Engineer: A glutamate on a loop of the target meets two of this nanobody's binding loops at once. The target is a polyketide cyclase from an unclassified Campylobacter, possibly just one domain of it.

Target sequence: MATCTTTSKINCDIKRVWQVVTSFKECVWRSDLKETKILDETHFVEISKNSRQTNFKITLCKPYERLELEIENESIKGSWIGNFKEENSQTILNFTENIKPKNIFLAPILYFYLKKQQNLYISDLKRALNC

Starting nanobody: QVQLQESGGGLVQAGGSLRLSCAASGRTSSLNAMGWFRQAPGKEREFVATVSLDTGRTVYADFVKGRFTLSRDNAKNMVYLQMNSLKPEDTAVYYCGAGNIAPLGTDEDYYYYWGQGTQVTVSS

Analyst: That is the target's Glu41, which faces CDR2 and CDR3. Numbering runs sequentially along each chain, without an antibody scheme. Every structure and outcome we discuss is a computed prediction, not an experimental measurement.

Engineer: Would L104W, in CDR3, count as an affinity-maturing edit?

Analyst: No, it erodes predicted affinity. The binder's Leu104 rests against target Glu41, whereas tryptophan only grazes target Cys61. In CDR2, Arg57 gains packing against that glutamate and Ser52 loses it. The larger ring seems unable to take leucine's place, so the starting design remains the current lead.

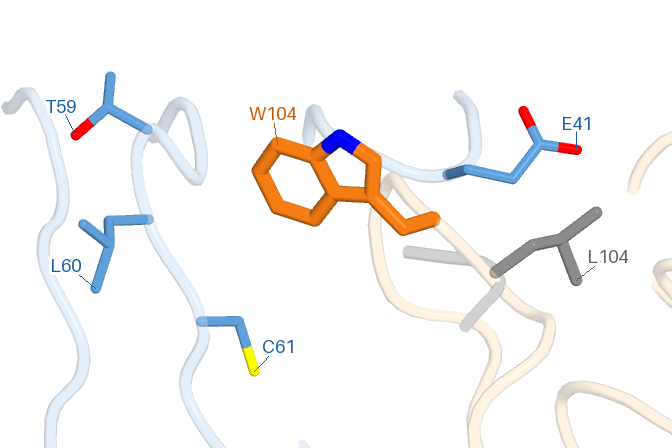
L104W near target Glu41 and Cys61, with the old side chain in gray, the new one in orange and target residues in blue. Dashes in these pictures mark polar contacts in a single prediction; the text goes by what most predictions agree on, which may be fewer bonds.

Engineer: Does I101F/A102S/Y110G, all in CDR3, make the binder stick better?

Analyst: No, predicted binding is far worse. In the current lead, Ile101 lies against target Trp18 and Pro63, Ala102 meets target Glu41, and Tyr110 engages target Cys61 and Pro63. The variant cannot be placed reliably, and the blame cannot be divided among its edits.

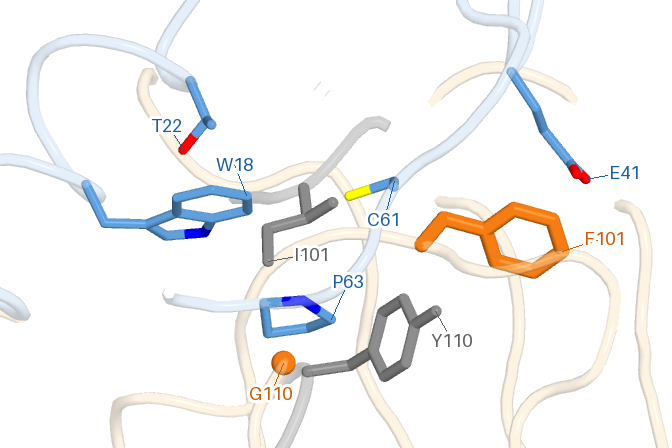
I101F/Y110G laid onto the earlier design's pose, with target Trp18, Cys61 and Pro63.

Engineer: Good or bad for binding: Y112T, in CDR3?

Analyst: Bad, by prediction. The binder's Tyr112 lies against target Lys15 and Gln19. Threonine probably lacks the reach and broad face to cover them, though the variant's pose is too uncertain to confirm that.

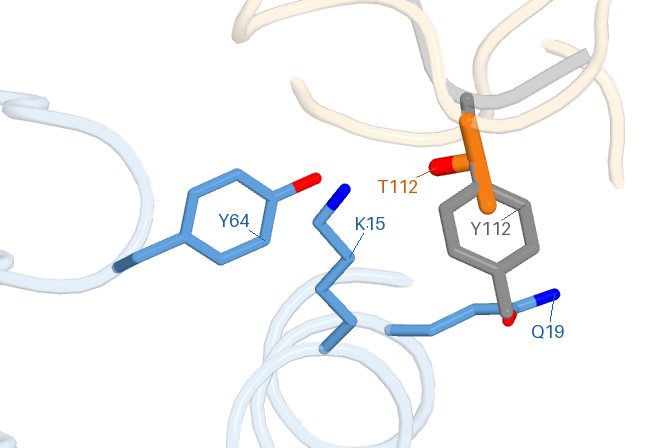
Y112T with target Lys15, Gln19 and Tyr64.

Engineer: If we make Y110V in the same loop, do we lose affinity?

Analyst: Yes, predicted affinity falls sharply. The binder's Tyr110 hydrogen-bonds to the backbone of target Cys61 and leans on target Pro63. No dependable pose emerges with valine, but it has neither a hydroxyl nor an aromatic ring to lay against proline, so it plausibly gives up both interactions.

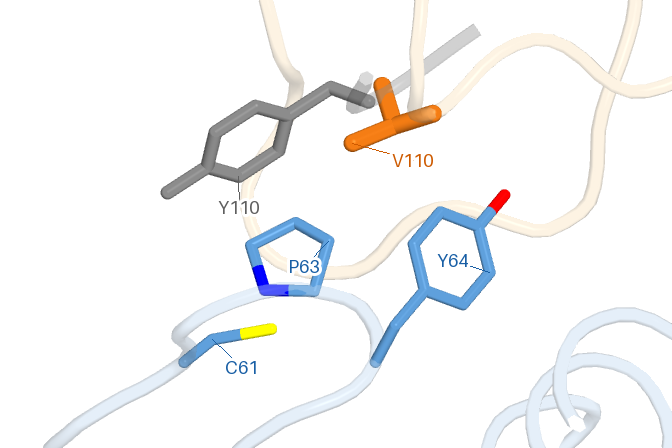
Y110V with target Cys61, Pro63 and Tyr64.

Engineer: Would S52R, in CDR2, mature affinity?

Analyst: No, it is expected to erode affinity severely. The binder's small Ser52 sits against target Glu41. Arginine might look like a natural partner for an acid, yet the variant has no trustworthy placement. My inference is that there is too little room for so long a side chain, whatever its charge.

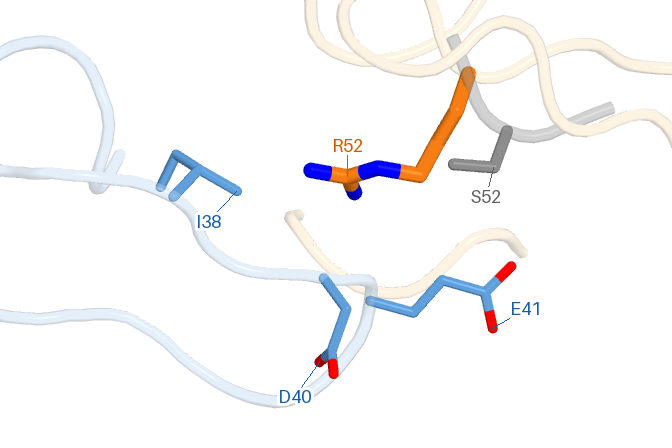
S52R with target Ile38, Asp40 and Glu41.

Engineer: Does N32Y, in CDR1, help the binder stick?

Analyst: No, it makes modelled binding worse. The binder's Asn32 hydrogen-bonds to target Lys25, while tyrosine leans on target Glu41 instead. Binder Ser52 loses its packing on that glutamate, and binder Thr55 loses both its hydrogen bond there and its contact with target Asp40. The ring appears to gain its contact at CDR2's expense.

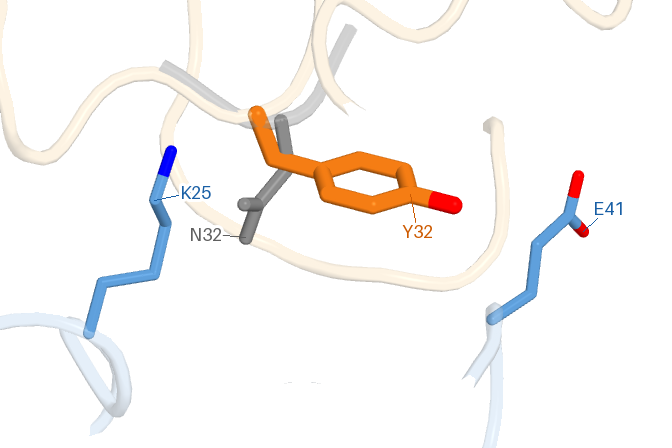
N32Y with target Lys25 and Glu41.

Engineer: Is L31Q/T55H/Y112V, one edit in each CDR, good or bad for binding?

Analyst: Very bad, in the prediction. In the current lead, Leu31 bonds through its backbone to target Lys25, Thr55 touches target Asp40 and hydrogen-bonds to Glu41, and Tyr112 covers target Lys15 and Gln19. The variant's pose is unresolved. Losing the tyrosine ring may contribute, as Y112T suggests, but this round isolates nothing.

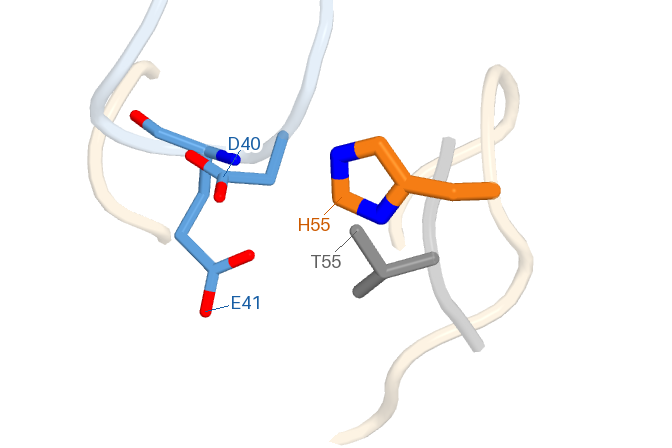
T55H with target Asp40 and Glu41.

Engineer: If we make A102L, in CDR3, do we lose affinity?

Analyst: No, we are predicted to gain it. The binder's Ala102 reaches only target Glu41. Leucine keeps that contact and extends to target Phe24, Ile38, Phe44 and Ile58. These nonpolar side chains seem to form a pocket that a methyl group leaves unfilled, and burying such a surface is generally favorable. The A102L design becomes the current lead.

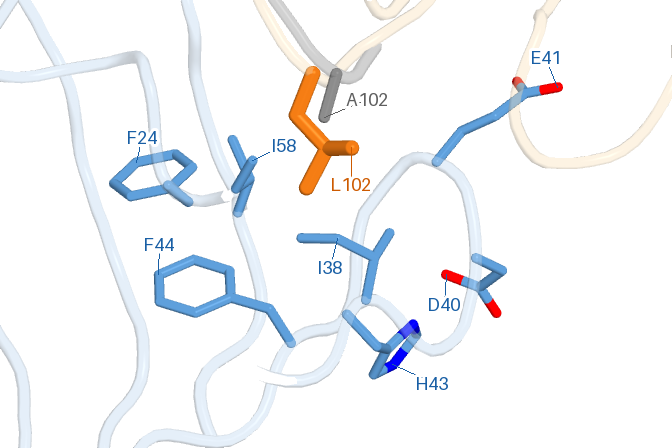
A102L with target Phe24, Ile38, Glu41, Phe44 and Ile58.

Engineer: Would N32A/N100S/Y112F, across CDR1 and CDR3, be affinity-maturing?

Analyst: Yes, it matures predicted affinity. In the current lead, Asn32 only brushes target Lys25, and alanine does likewise. Binder Ser100 rests on target Ser23, where asparagine makes a hydrogen bond. Binder Phe112 keeps tyrosine's contact with target Gln19 and adds Trp18, while binder Ile101 shifts from target Pro63 to Cys61. Aromatic packing against the tryptophan may help, but no edit can be credited alone. All three carry forward.

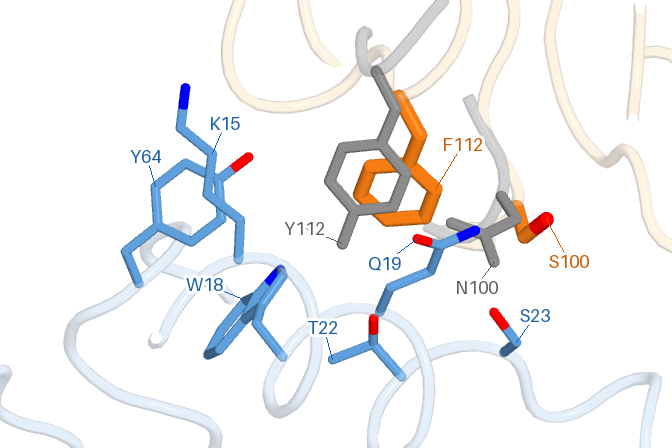
Y112F/N100S with target Trp18, Gln19 and Ser23.

Engineer: Does R57T, in CDR2, make the binder hold on better?

Analyst: No, computed binding is much worse. The binder's Arg57 forms a salt bridge with target Glu41. Threonine is short and uncharged, so it probably cannot reach the carboxylate, although there is no reliable pose to show its contacts.

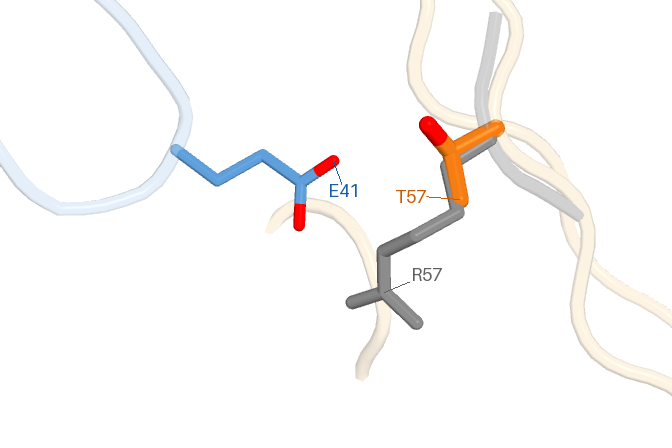
R57T laid onto the earlier design's pose, with target Glu41.

Engineer: Good or bad for binding: P103L, in CDR3?

Analyst: Good, according to the prediction. The binder's Pro103 contacts target Ile58. Leucine keeps that, adds target Cys61 and forms a backbone-to-backbone hydrogen bond with target Glu41. Proline has no amide hydrogen and restricts the backbone, which may be why replacing it permits the bond. In CDR2, Ser52 gains a hydrogen bond to the same glutamate, Arg57 packs against it, and Asp54 settles against target Lys25. P103L joins the current lead.

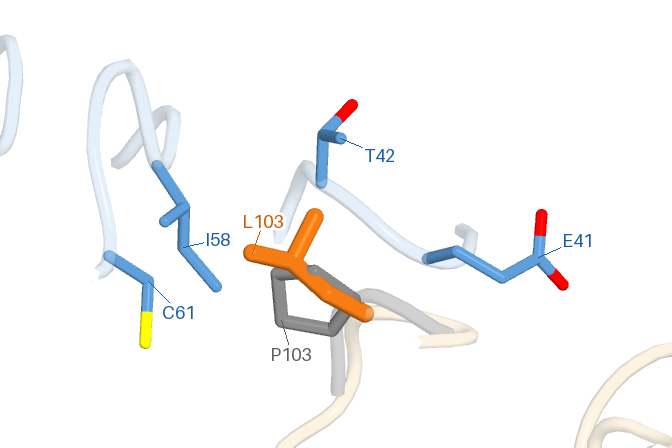
P103L with target Glu41, Ile58 and Cys61.

Engineer: If we make S29A/S52F/F112Y, spanning all three CDRs, does it cost affinity?

Analyst: Yes, predicted affinity drops steeply. Binder Ser29 skims target Lys25 and Glu26, and alanine skims only the lysine. Binder Phe52 lies against target Asp40 and Glu41 but lacks serine's hydrogen bond, while the restored Tyr112 loses target Trp18. Binder Asp54 also loses packing on target Lys25 and Ile38, as does binder Thr55 on target Asp40. Crowding in CDR2 would fit the S52R result, but the edits are not separated here.

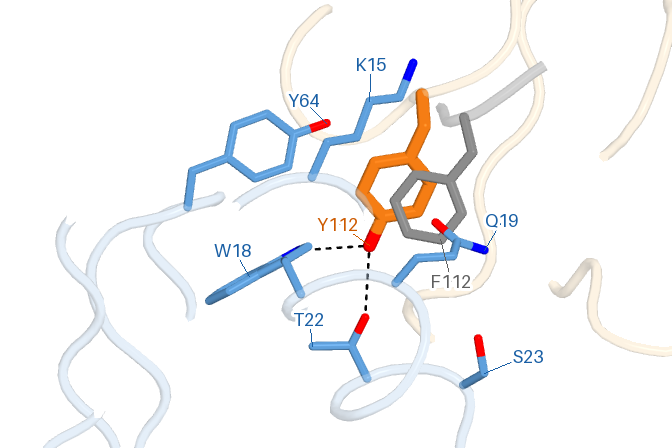
F112Y with target Lys15, Trp18 and Gln19.

Engineer: Would T55I, in CDR2, count as affinity maturation?

Analyst: No, it erodes modelled affinity. The binder's Thr55 touches target Asp40 and Glu41 and hydrogen-bonds to the latter. Isoleucine, with no hydroxyl, keeps only the aspartate contact. Binder Ser52 and Leu103 lose their hydrogen bonds to the glutamate too, suggesting that these bonds support one another.

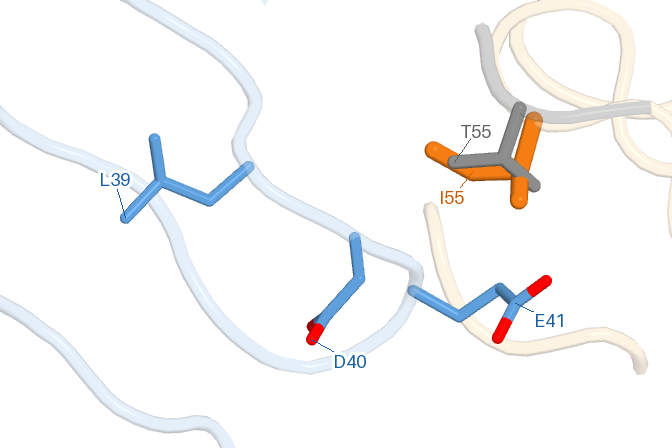
T55I with target Leu39, Asp40 and Glu41.

Engineer: Does S29R, in CDR1, make the binder stick better?

Analyst: No, predicted binding stays roughly where it is. Serine and arginine alike make only glancing contact with target Lys25 and Glu26. The added charge forms no salt bridge at this apparently peripheral position, and the edit is not kept.

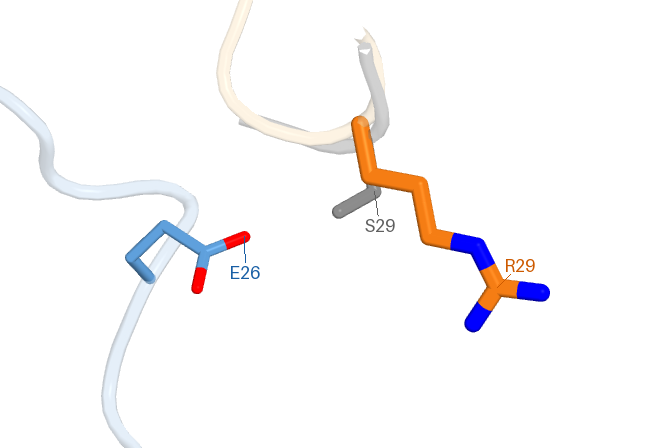
S29R with target Glu26.

Engineer: Good or bad for binding: L102F, in CDR3?

Analyst: Bad, and by a wide predicted margin. The binder's Leu102 sits among target Phe24, Lys25, Ile38, Glu41, Phe44 and Ile58. Phenylalanine drops the lysine and adds target Asp40, Thr42 and His43, while binder Ile101 picks up target Thr22. But binder Ser52 and Leu103 lose their hydrogen bonds to target Glu41, and binder Thr55 comes away from target Asp40. The ring probably overfills the pocket and disturbs the polar contacts beside it, so leucine stays.

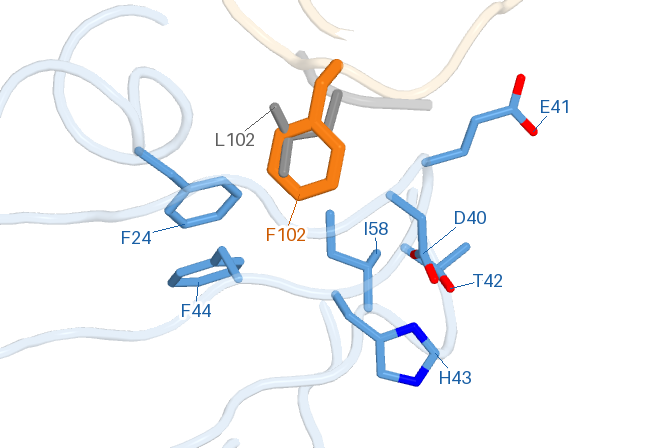
L102F with target Phe24, Asp40, Glu41, Phe44 and Ile58.

Engineer: If we make S29N/R57H/D109N, one edit per CDR, do we lose affinity?

Analyst: No, predicted affinity is about the same. Binder Asn29 just grazes target Lys25, where serine also skims Glu26. Binder His57 keeps arginine's packing on target Glu41 and makes a hydrogen bond to it, so histidine may supply a contact that threonine cannot. Binder Asn109 rests on target Pro63 and Tyr64 as aspartate does, hinting that charge matters little there. Offsetting effects remain possible, and the current lead stands.

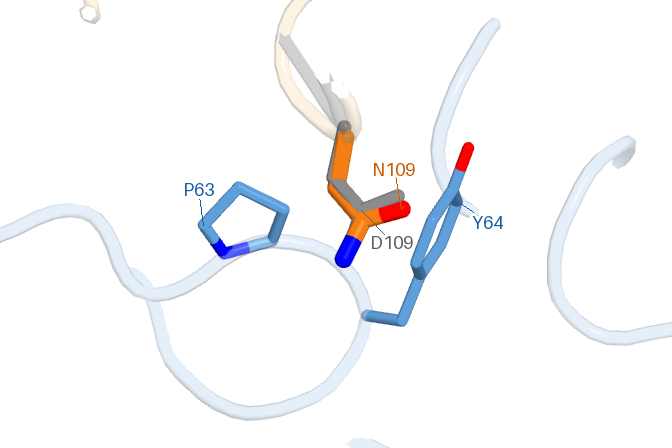
D109N with target Pro63 and Tyr64.

Engineer: Which design comes out best overall?

Analyst: The one carrying N32A/N100S/A102L/P103L/Y112F. It is predicted to bind far better than the starting nanobody, and its interface is modelled with confidence.

Final nanobody: QVQLQESGGGLVQAGGSLRLSCAASGRTSSLAAMGWFRQAPGKEREFVATVSLDTGRTVYADFVKGRFTLSRDNAKNMVYLQMNSLKPEDTAVYYCGAGSILLLGTDEDYYFYWGQGTQVTVSS

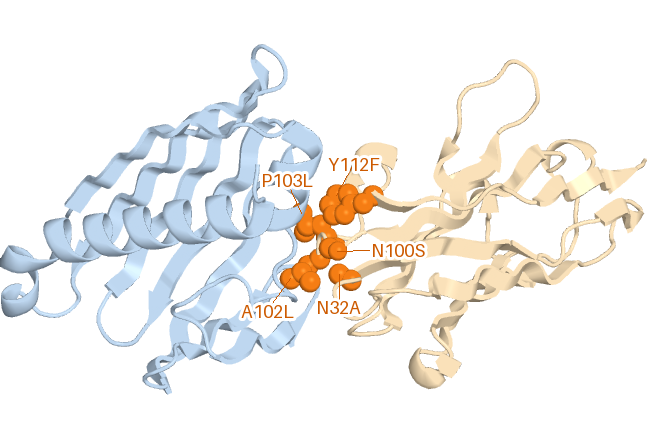
The whole final complex, with the target in pale blue, the binder in pale orange and the side chains that differ from the start as orange spheres.

Engineer: So what does this target want from a binder?

Analyst: The predictions favor nonpolar CDR3 side chains sized to fit. Leucine at binder position 102 suits the pocket of target Phe24, Ile38, Phe44 and Ile58 better than alanine or phenylalanine. Another leucine at 103 covers target Ile58 and Cys61 while its backbone bonds to target Glu41. Aromatic rings are favored further along the loop, with binder Tyr110 at target Cys61 and Pro63, and binder Phe112 at target Trp18 and Gln19, though phenylalanine's advantage over tyrosine there is never isolated.

Around target Glu41, the predictions favor polar CDR2 partners: a small serine at 52, a threonine hydroxyl at 55, and arginine or perhaps histidine at 57. Binder position 29 seems to offer little. They argue against bulky side chains at binder positions 32 and 52, tryptophan at 104, threonine at 57, and removing the rings at 110 and 112. Extra packing that costs the hydrogen bonds to target Glu41 looks like a poor trade.